# Shaping an antibody Fv against an AraC/XylS-type helix-turn-helix domain

The target is an HTH araC/xylS-type domain-containing protein, a member of a family known for DNA binding. The site considered here is largely helical, with a few loop residues, and mixes arginines with hydrophobic side chains.

Target sequence: MSERSFVRHYRADTGQTPARAIELIRVESARRLLADSTLPIKRIAAQCGFGSEETLRRSVLRALGVTPQAYRERFASIAQP

The binder is an antibody Fv, comprising the variable domains of a heavy chain (HC) and a light chain (LC).

Starting design: VH: QVQLQESGPGLVKPSETLSLTCTVSGFSASSYGTHWVRQAPGKGLEWLGVIGLFGITFYNTPFTSRLTISVDTSKNQFSLKLSSVTAADTAVYYCARPDEPDEEHWGQGTLVTVSS VL: EIVLTQSPDFQSVTPKEKVTITCRASQSVGTSLHWYQQKPDQSPKLLIKHASTLASGIPSRFSGSGSGTDFTLTINSLEAEDAATYYCQQYLSLVATFGQGTKLEIK

The predicted pose of the binder on its target:
């Protein structure tokens, strides 16, 4: 699903802003990388379109209730250093 | 308007299960994580746990065997169950939506007393 | 588990004075620290997020500073309405924790 199509459907269904919808897409991408890779958190923030590691951290906390590091420690599918 | 409201019985007998509901409006329970915090009378705040997007839960260590947090997105409700309660579980219980991008919001809290 | 220790536990203060409250973490939390205000019979209210960022609608007389293990909440010119209990909270670890609280009263 394209980002544009997602934002349109999400707003129509939920009444939330386009920026919120984009954030949720980016968090889903980050969540998968946290579990399925050993990429540094800073690199994940860049790859998923967050402007900084701090922005990624805030978005992940809001959506998942824990920090990216804590999520990785619980749900990593491969060994972390 | 974003609102969270805790509800449940005010009195629970020792050894029974404390059950609370957090009903939310102004946002979708499928779009935000929600935290539970409690406060014993005259004491400080104690973080209990969180349920995040996709139903993933994290619990404070002392509660891992007794605490269950869940969500029913069709009812826009979060739930907390704490089993095997004692007088030490007497507290005001809060649910809260975390900050950003929108403001942090807390429910008003509900007092649960554990007494024979 | 990350333990947060606040100082002082209690302080009686005069309006217009500068008030400083500290929070020390048992291990580094970076800037993953919030400050909350709680008035009697009310829910906690977020004051300072991420160690130093003022939350929406909070007066500029409040400020936060610090990183790692040592954090400070400052009220530069105390108002009578600032009488409350203040808590720090870390959210770096899987298990969030609160400090024990600092109660401010007006003289």
């Amino acid at each position: 699903m394209s980002e544009r199509s997602f934002v349109r459907h999400y707003r129509a269904d939920t009444g939330q802003t386009p920026a919120r919808a984009i954030e949720l897409i980016r968090v889903e991408s980050a969540r998968r990388l946290l579990a399925d890779s050993t990429l540094p958190i800073k690199r994940i923030a860049a790859q998923c379109g967050f402007g900084s590691e701090e922005t990624l951290r805030r978005s992940v906390l809001r959506a998942l209730g824990v920090t990216p590091q804590a999520y990785r420690e619980r749900f990593a599918s491969i060994a972390q250093p | 308007q974003v609102q969270l409201q805790e509800s449940g019985p005010g009195l629970v007998k020792p050894s029974e299960t404390l059950s609370l509901t957090c009903t939310v409006s102004g946002f979708s329970a499928s779009s935000y994580g929600t935290h539970w915090v409690r406060q014993a009378p005259g004491k400080g705040l104690e973080w209990l746990g969180v349920i995040g997007l996709f139903g993933i839960t994290f619990y404070n260590t002392p509660f891992t065997s007794r605490l269950t947090i869940s969500v029913d997105t069709s009812k826009n409700q979060f739930s907390l169950k704490l089993s095997s309660v004692t007088a030490a579980d007497t507290a005001v219980y809060y649910c809260a939506r975390p900050d950003e991008p929108d403001e942090e919001h807390w429910g008003q809290g509900t007092l649960v007393t554990v007494s024979s | 588990e990350i333990v947060l220790t606040q100082s002082p536990d209690f302080q009686s203060v005069t309006p217009k004075e500068k008030v400083t409250i500290t929070c020390r973490a048992s291990q580094s939390v970076g800037t993953s620290l919030h400050w909350y205000q709680q008035k009697p019979d009310q829910s906690p209210k977020l004051l300072i997020k991420h160690a130093s960022t003022l939350a929406s609608g909070i007066p500029s007389r409040f400020s936060g500073s610090g990183s790692g293990t040592d954090f400070t909440l400052t009220i530069n010119s105390l108002e009578a309405e600032d009488a409350a209990t203040y808590y720090c909270q870390q959210y770096l670890s899987l298990v969030a924790t609160f400090g024990q609280g600092t109660k401010l009263e007006i003289k």

Numbering runs sequentially along each chain, and binder residues carry the prefix HC or LC. All structures are models, and every statement about binding is a prediction computed from them, not a measurement. Each step makes one mutation in the reference, the best design so far. The first reference is the starting design, which cannot be placed reliably on the target.

## 1. HC L53K

HC L53K replaces a CDR-H2 leucine, whose contacts are undefined in the starting design, with lysine. Predicted binding is weaker, and the leucine stays. The variant has no reliable placement either, so one can only suppose that a charge suits this position less than a hydrocarbon does.

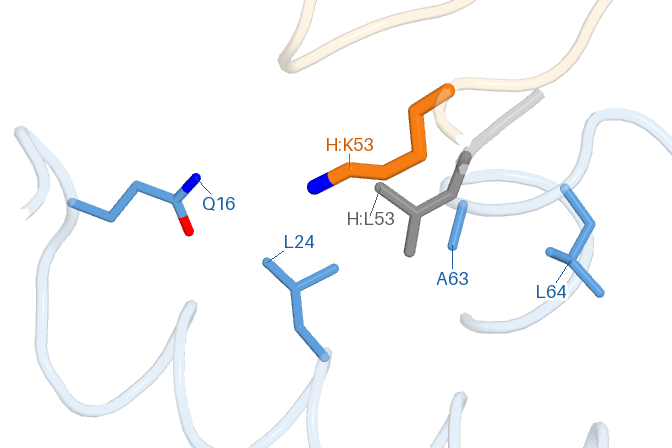
HC L53K, with the old side chain in gray, the new one in orange, and target Q16, L24, A63 and L64 in blue. Throughout, dashed lines are the polar contacts of just the one model drawn; some don't hold up in repeat predictions, and the text doesn't count them.

## 2. HC G52Y

HC G52Y puts a large aromatic ring on the neighboring glycine, which likewise has no assignable partners. The result is weaker predicted binding, leaving the reference unchanged. No dependable contacts explain this, although the position may lack room for tyrosine.

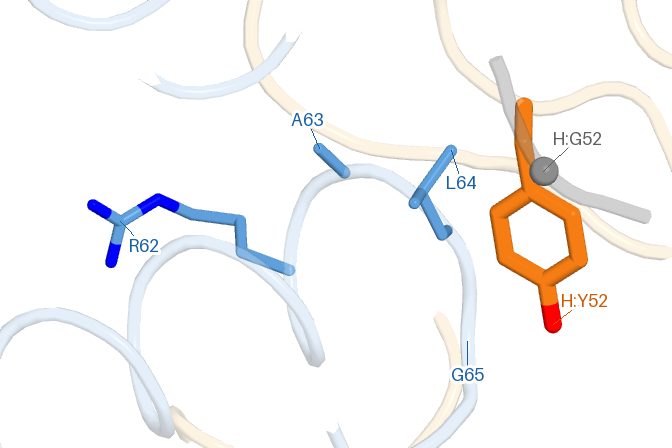
HC G52Y with target R62, A63, L64 and G65.

## 3. HC Y32H

In CDR-H1, HC Y32H exchanges a tyrosine of unknown contacts for a smaller, more polar ring. Binding is predicted to weaken, so tyrosine is retained. Lost packing surface is a possible cause, but the complex is too uncertain to show it.

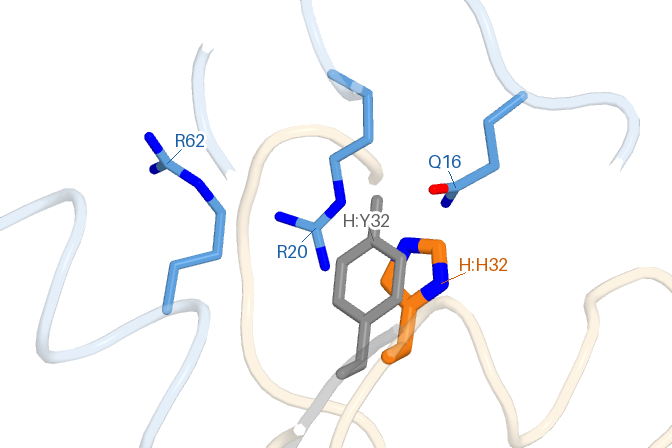
HC Y32H with target Q16, R20 and R62.

## 4. LC Y91F

LC Y91F removes the hydroxyl from a CDR-L3 tyrosine whose partners are also unresolved. Predicted binding is stronger, and the variant becomes the reference. The Fv now takes a well-defined position, with LC F91 resting against target L61. A purely hydrophobic ring plausibly suits this leucine because it leaves no hydroxyl to be stripped of water.

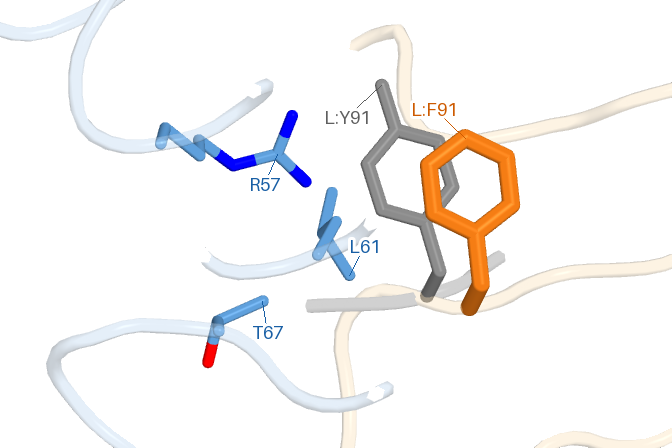
LC Y91F with target R57, L61 and T67.

## 5. HC S31N

HC S31N enlarges a CDR-H1 serine that forms a backbone hydrogen bond with target R20. Predicted binding is far weaker, and the mutation is dropped. The complex loses its defined arrangement. Since asparagine could in principle keep a backbone bond, the likelier problem is fitting its larger amide side chain.

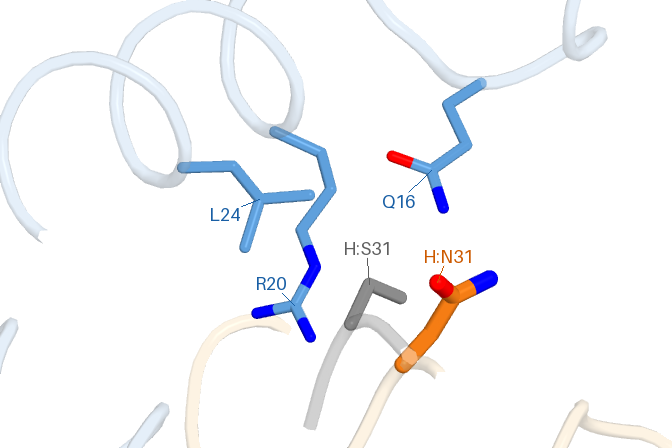
HC S31N with target Q16, R20 and L24.

## 6. HC V50L

HC V50L lengthens a CDR-H2 valine that lies against target G65. Valine is kept, as leucine gives weaker predicted binding. The variant cannot be positioned with confidence, but the extra reach may crowd the target loop.

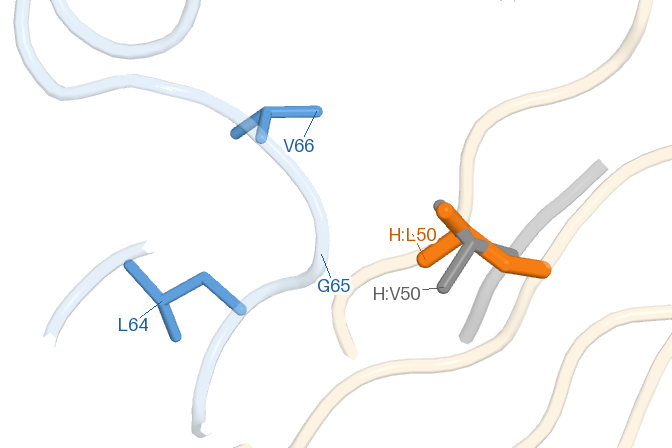
HC V50L with target L64, G65 and V66.

## 7. HC G33A

HC G33A adds a methyl group to a CDR-H1 glycine whose backbone hydrogen-bonds to the backbones of target R62 and A63. Predicted binding strengthens, and alanine is carried forward. It keeps the bond to target R62 and now contacts target L64, while the bond to target A63 disappears, as does a salt bridge between HC E100 and target R58. The new hydrophobic contact, perhaps helped by a stiffer loop, seems to outweigh these losses.

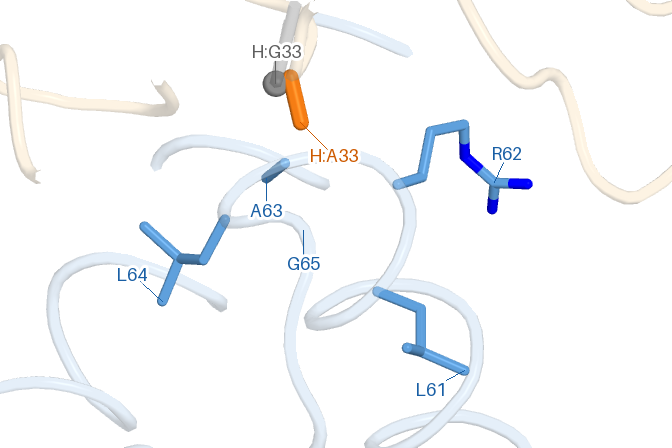
HC G33A with target L61, R62, A63, L64 and G65.

## 8. LC S93G

LC S93G removes the side chain of a CDR-L3 serine that has no consistent contact with the target. Stronger predicted binding makes this the new reference. The glycine only grazes target V66 and A70, while HC E100 gains a salt bridge with target R62. With so little direct contact, the benefit may come from backbone freedom that lets the Fv settle differently.

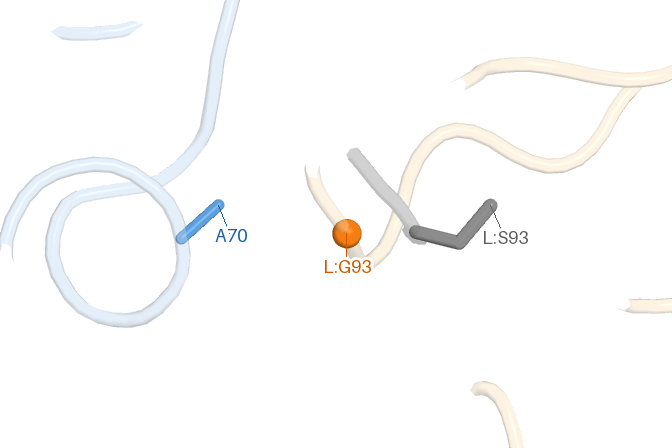
LC S93G with target A70.

## 9. LC S32N

LC S32N substitutes an amide for the hydroxyl of a CDR-L1 serine that hydrogen-bonds to target R57. Predicted binding is essentially unchanged, and the reference keeps serine. Asparagine bonds to the same arginine, suggesting that either small, neutral, polar residue can serve.

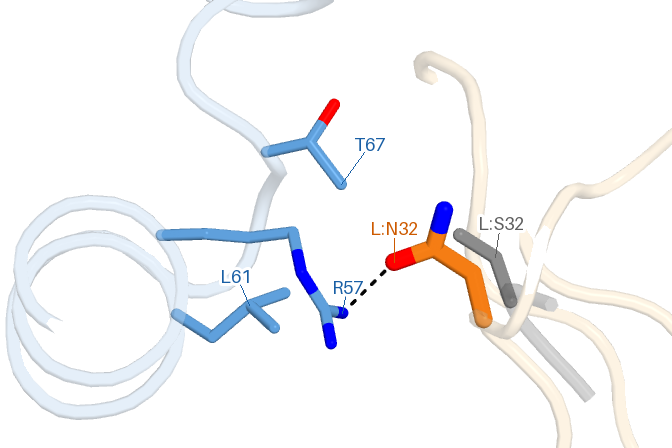
LC S32N with target R57, L61 and T67.

## 10. HC G52Y

HC G52Y is now made in the current reference, where the glycine lightly brushes target A63 and L64. Predicted binding is far weaker, so glycine remains. No reliable arrangement survives the mutation. The backbone probably passes too close to the target to admit a ring.

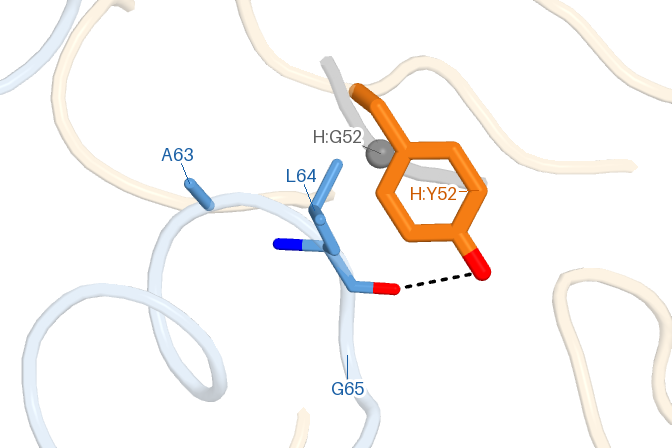
HC G52Y with target A63, L64 and G65.

## 11. HC G52F

HC G52F places phenylalanine at the same glycine beside target A63 and L64. This too gives much weaker predicted binding and is discarded. The placement is again uncertain, and the similar result without a hydroxyl points to ring bulk, or the loss of glycine's flexibility, as the cause.

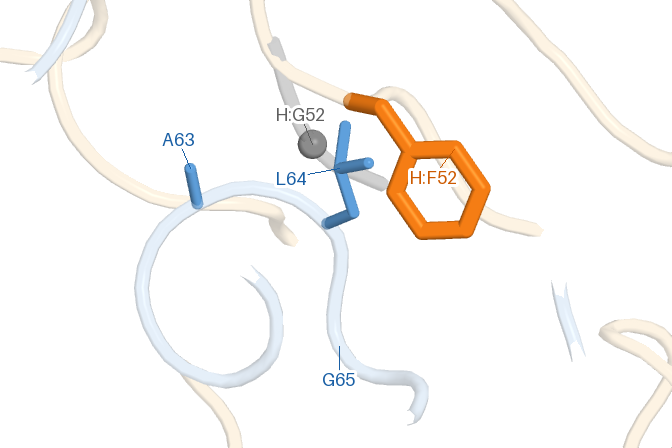
HC G52F with target A63, L64 and G65.

## 12. HC I56M

HC I56M swaps a branched CDR-H2 isoleucine, which leans on target F75, for flexible methionine. Predicted binding is weaker, and the reference stands. Methionine meets target R31 and Y71 instead, LC L94 gains contact with target V66, and HC S31 loses a hydrogen bond to target Q16. The new contacts apparently do not repay those given up.

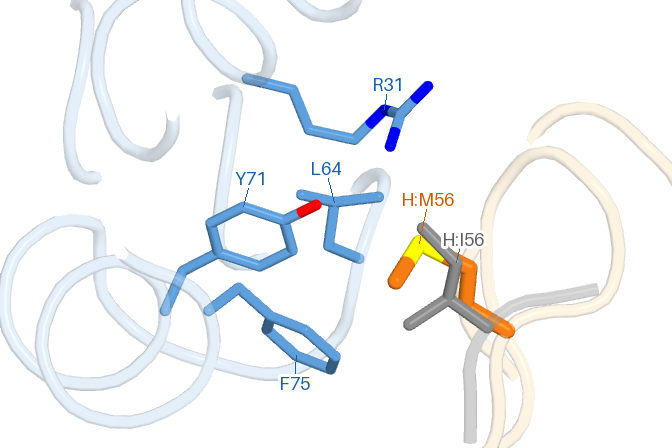
HC I56M with target R31, L64, Y71 and F75.

## 13. LC A96Q

LC A96Q extends a CDR-L3 alanine that makes no lasting target contact. The variant has stronger predicted binding and takes over as the reference. Glutamine hydrogen-bonds to the backbone of target G65, and packing appears between HC H35 and target G65, HC I56 and target Y71, and LC L94 and target E73. The longer polar side chain likely anchors the target loop, drawing the surrounding surfaces together.

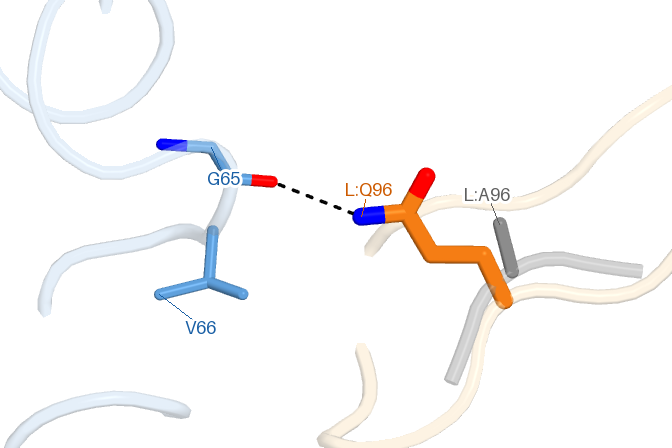
LC A96Q with target G65 and V66.

## 14. LC G93L

LC G93L introduces leucine where the reference glycine just skims target A70. Predicted binding weakens, and glycine is retained. Leucine makes only glancing contact with target Q69, A70 and E73. Meanwhile LC L94 loses its packing against target A70 and E73, and HC I56 against target Y71. The added bulk or reduced flexibility probably displaces a more useful neighbor.

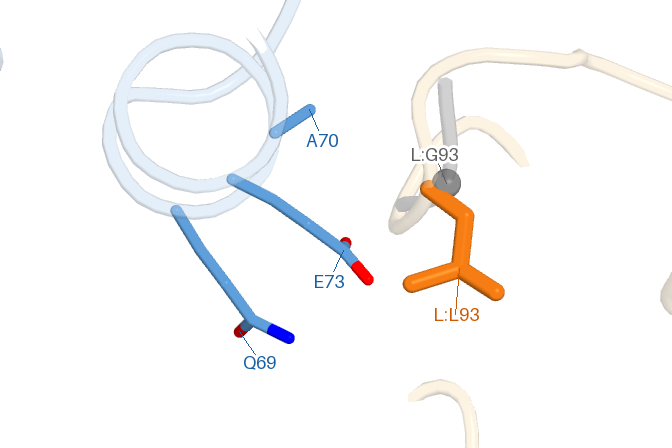
LC G93L with target Q69, A70 and E73.

## 15. LC S32K

LC S32K replaces the serine bonded to target R57 with a long, positively charged side chain. With weaker predicted binding, the variant is set aside. The hydrogen bond is gone, lysine scarcely reaches target T67, and LC L94 loses its contact with target E73. Unlike serine and asparagine, the lysine side chain cannot accept a hydrogen bond from arginine and may be repelled by it.

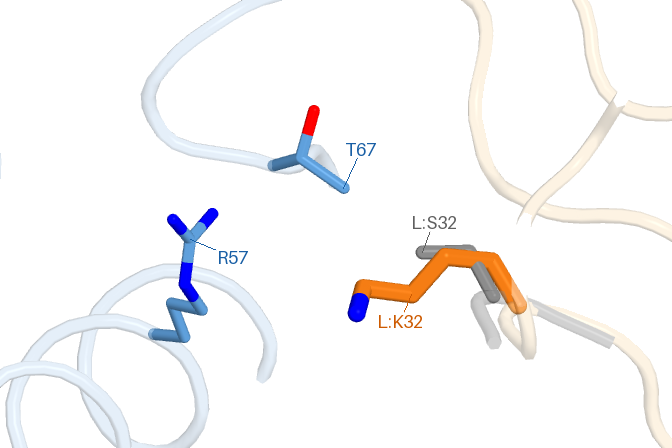
LC S32K with target R57 and T67.

## 16. HC V50F

HC V50F puts an aromatic ring in place of the valine that sits against target G65. Predicted binding is far weaker, and valine stays. The Fv no longer has a trustworthy placement. Together with the leucine result, this suggests a space too tight for side chains much larger than valine.

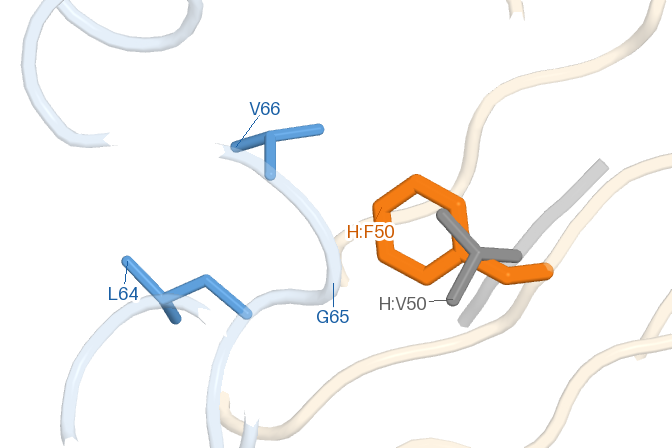
HC V50F with target L64, G65 and V66.

## The final design and the target's preferences

The best design is the reference from step 13, which combines HC G33A with LC Y91F, LC S93G and LC A96Q. Its predicted binding is far stronger than that of the start, and its interface is modelled with confidence.

Final design: VH: QVQLQESGPGLVKPSETLSLTCTVSGFSASSYATHWVRQAPGKGLEWLGVIGLFGITFYNTPFTSRLTISVDTSKNQFSLKLSSVTAADTAVYYCARPDEPDEEHWGQGTLVTVSS VL: EIVLTQSPDFQSVTPKEKVTITCRASQSVGTSLHWYQQKPDQSPKLLIKHASTLASGIPSRFSGSGSGTDFTLTINSLEAEDAATYYCQQFLGLVQTFGQGTKLEIK

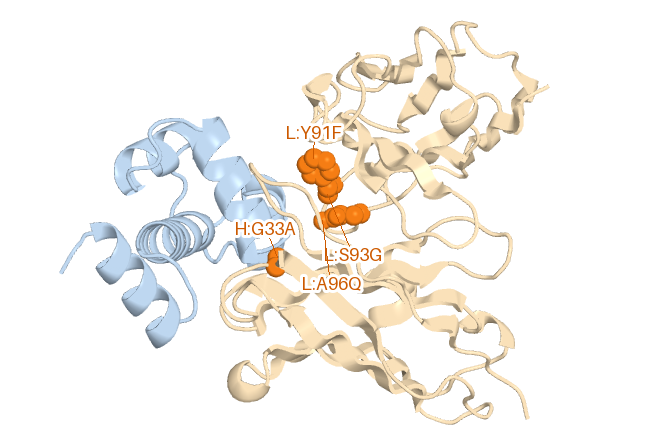
The whole final complex, with the target in pale blue, the binder in pale orange, and side chains that differ from the start as orange spheres.

The predictions favor hydrophobic and aromatic side chains over the target's helices. HC L53 covers target L24 and L64, HC Y32 meets target R20, and LC F91 meets target L61. HC I56 lies against target R31, Y71 and F75. HC F54, HC F58 and LC L94 extend this packing, and HC E100 rests on target R62, although none of these four is varied here.

The favored polar contacts come from neutral side chains: glutamine at LC 96 for the backbone of target G65, and serine or asparagine at LC 32 for target R57, which also bonds to LC H50. Backbone hydrogen bonds from HC S31, HC A33, HC L53, HC T57 and LC L92 complete the interface.

Where the chains approach closely, the predictions favor small residues: serine at HC 31, alanine at HC 33, valine at HC 50, and glycine at HC 52 and LC 93. They argue against added bulk at these positions, lysine at HC 53 or LC 32, more polar rings at HC 32 or LC 91, and methionine in place of isoleucine at HC 56.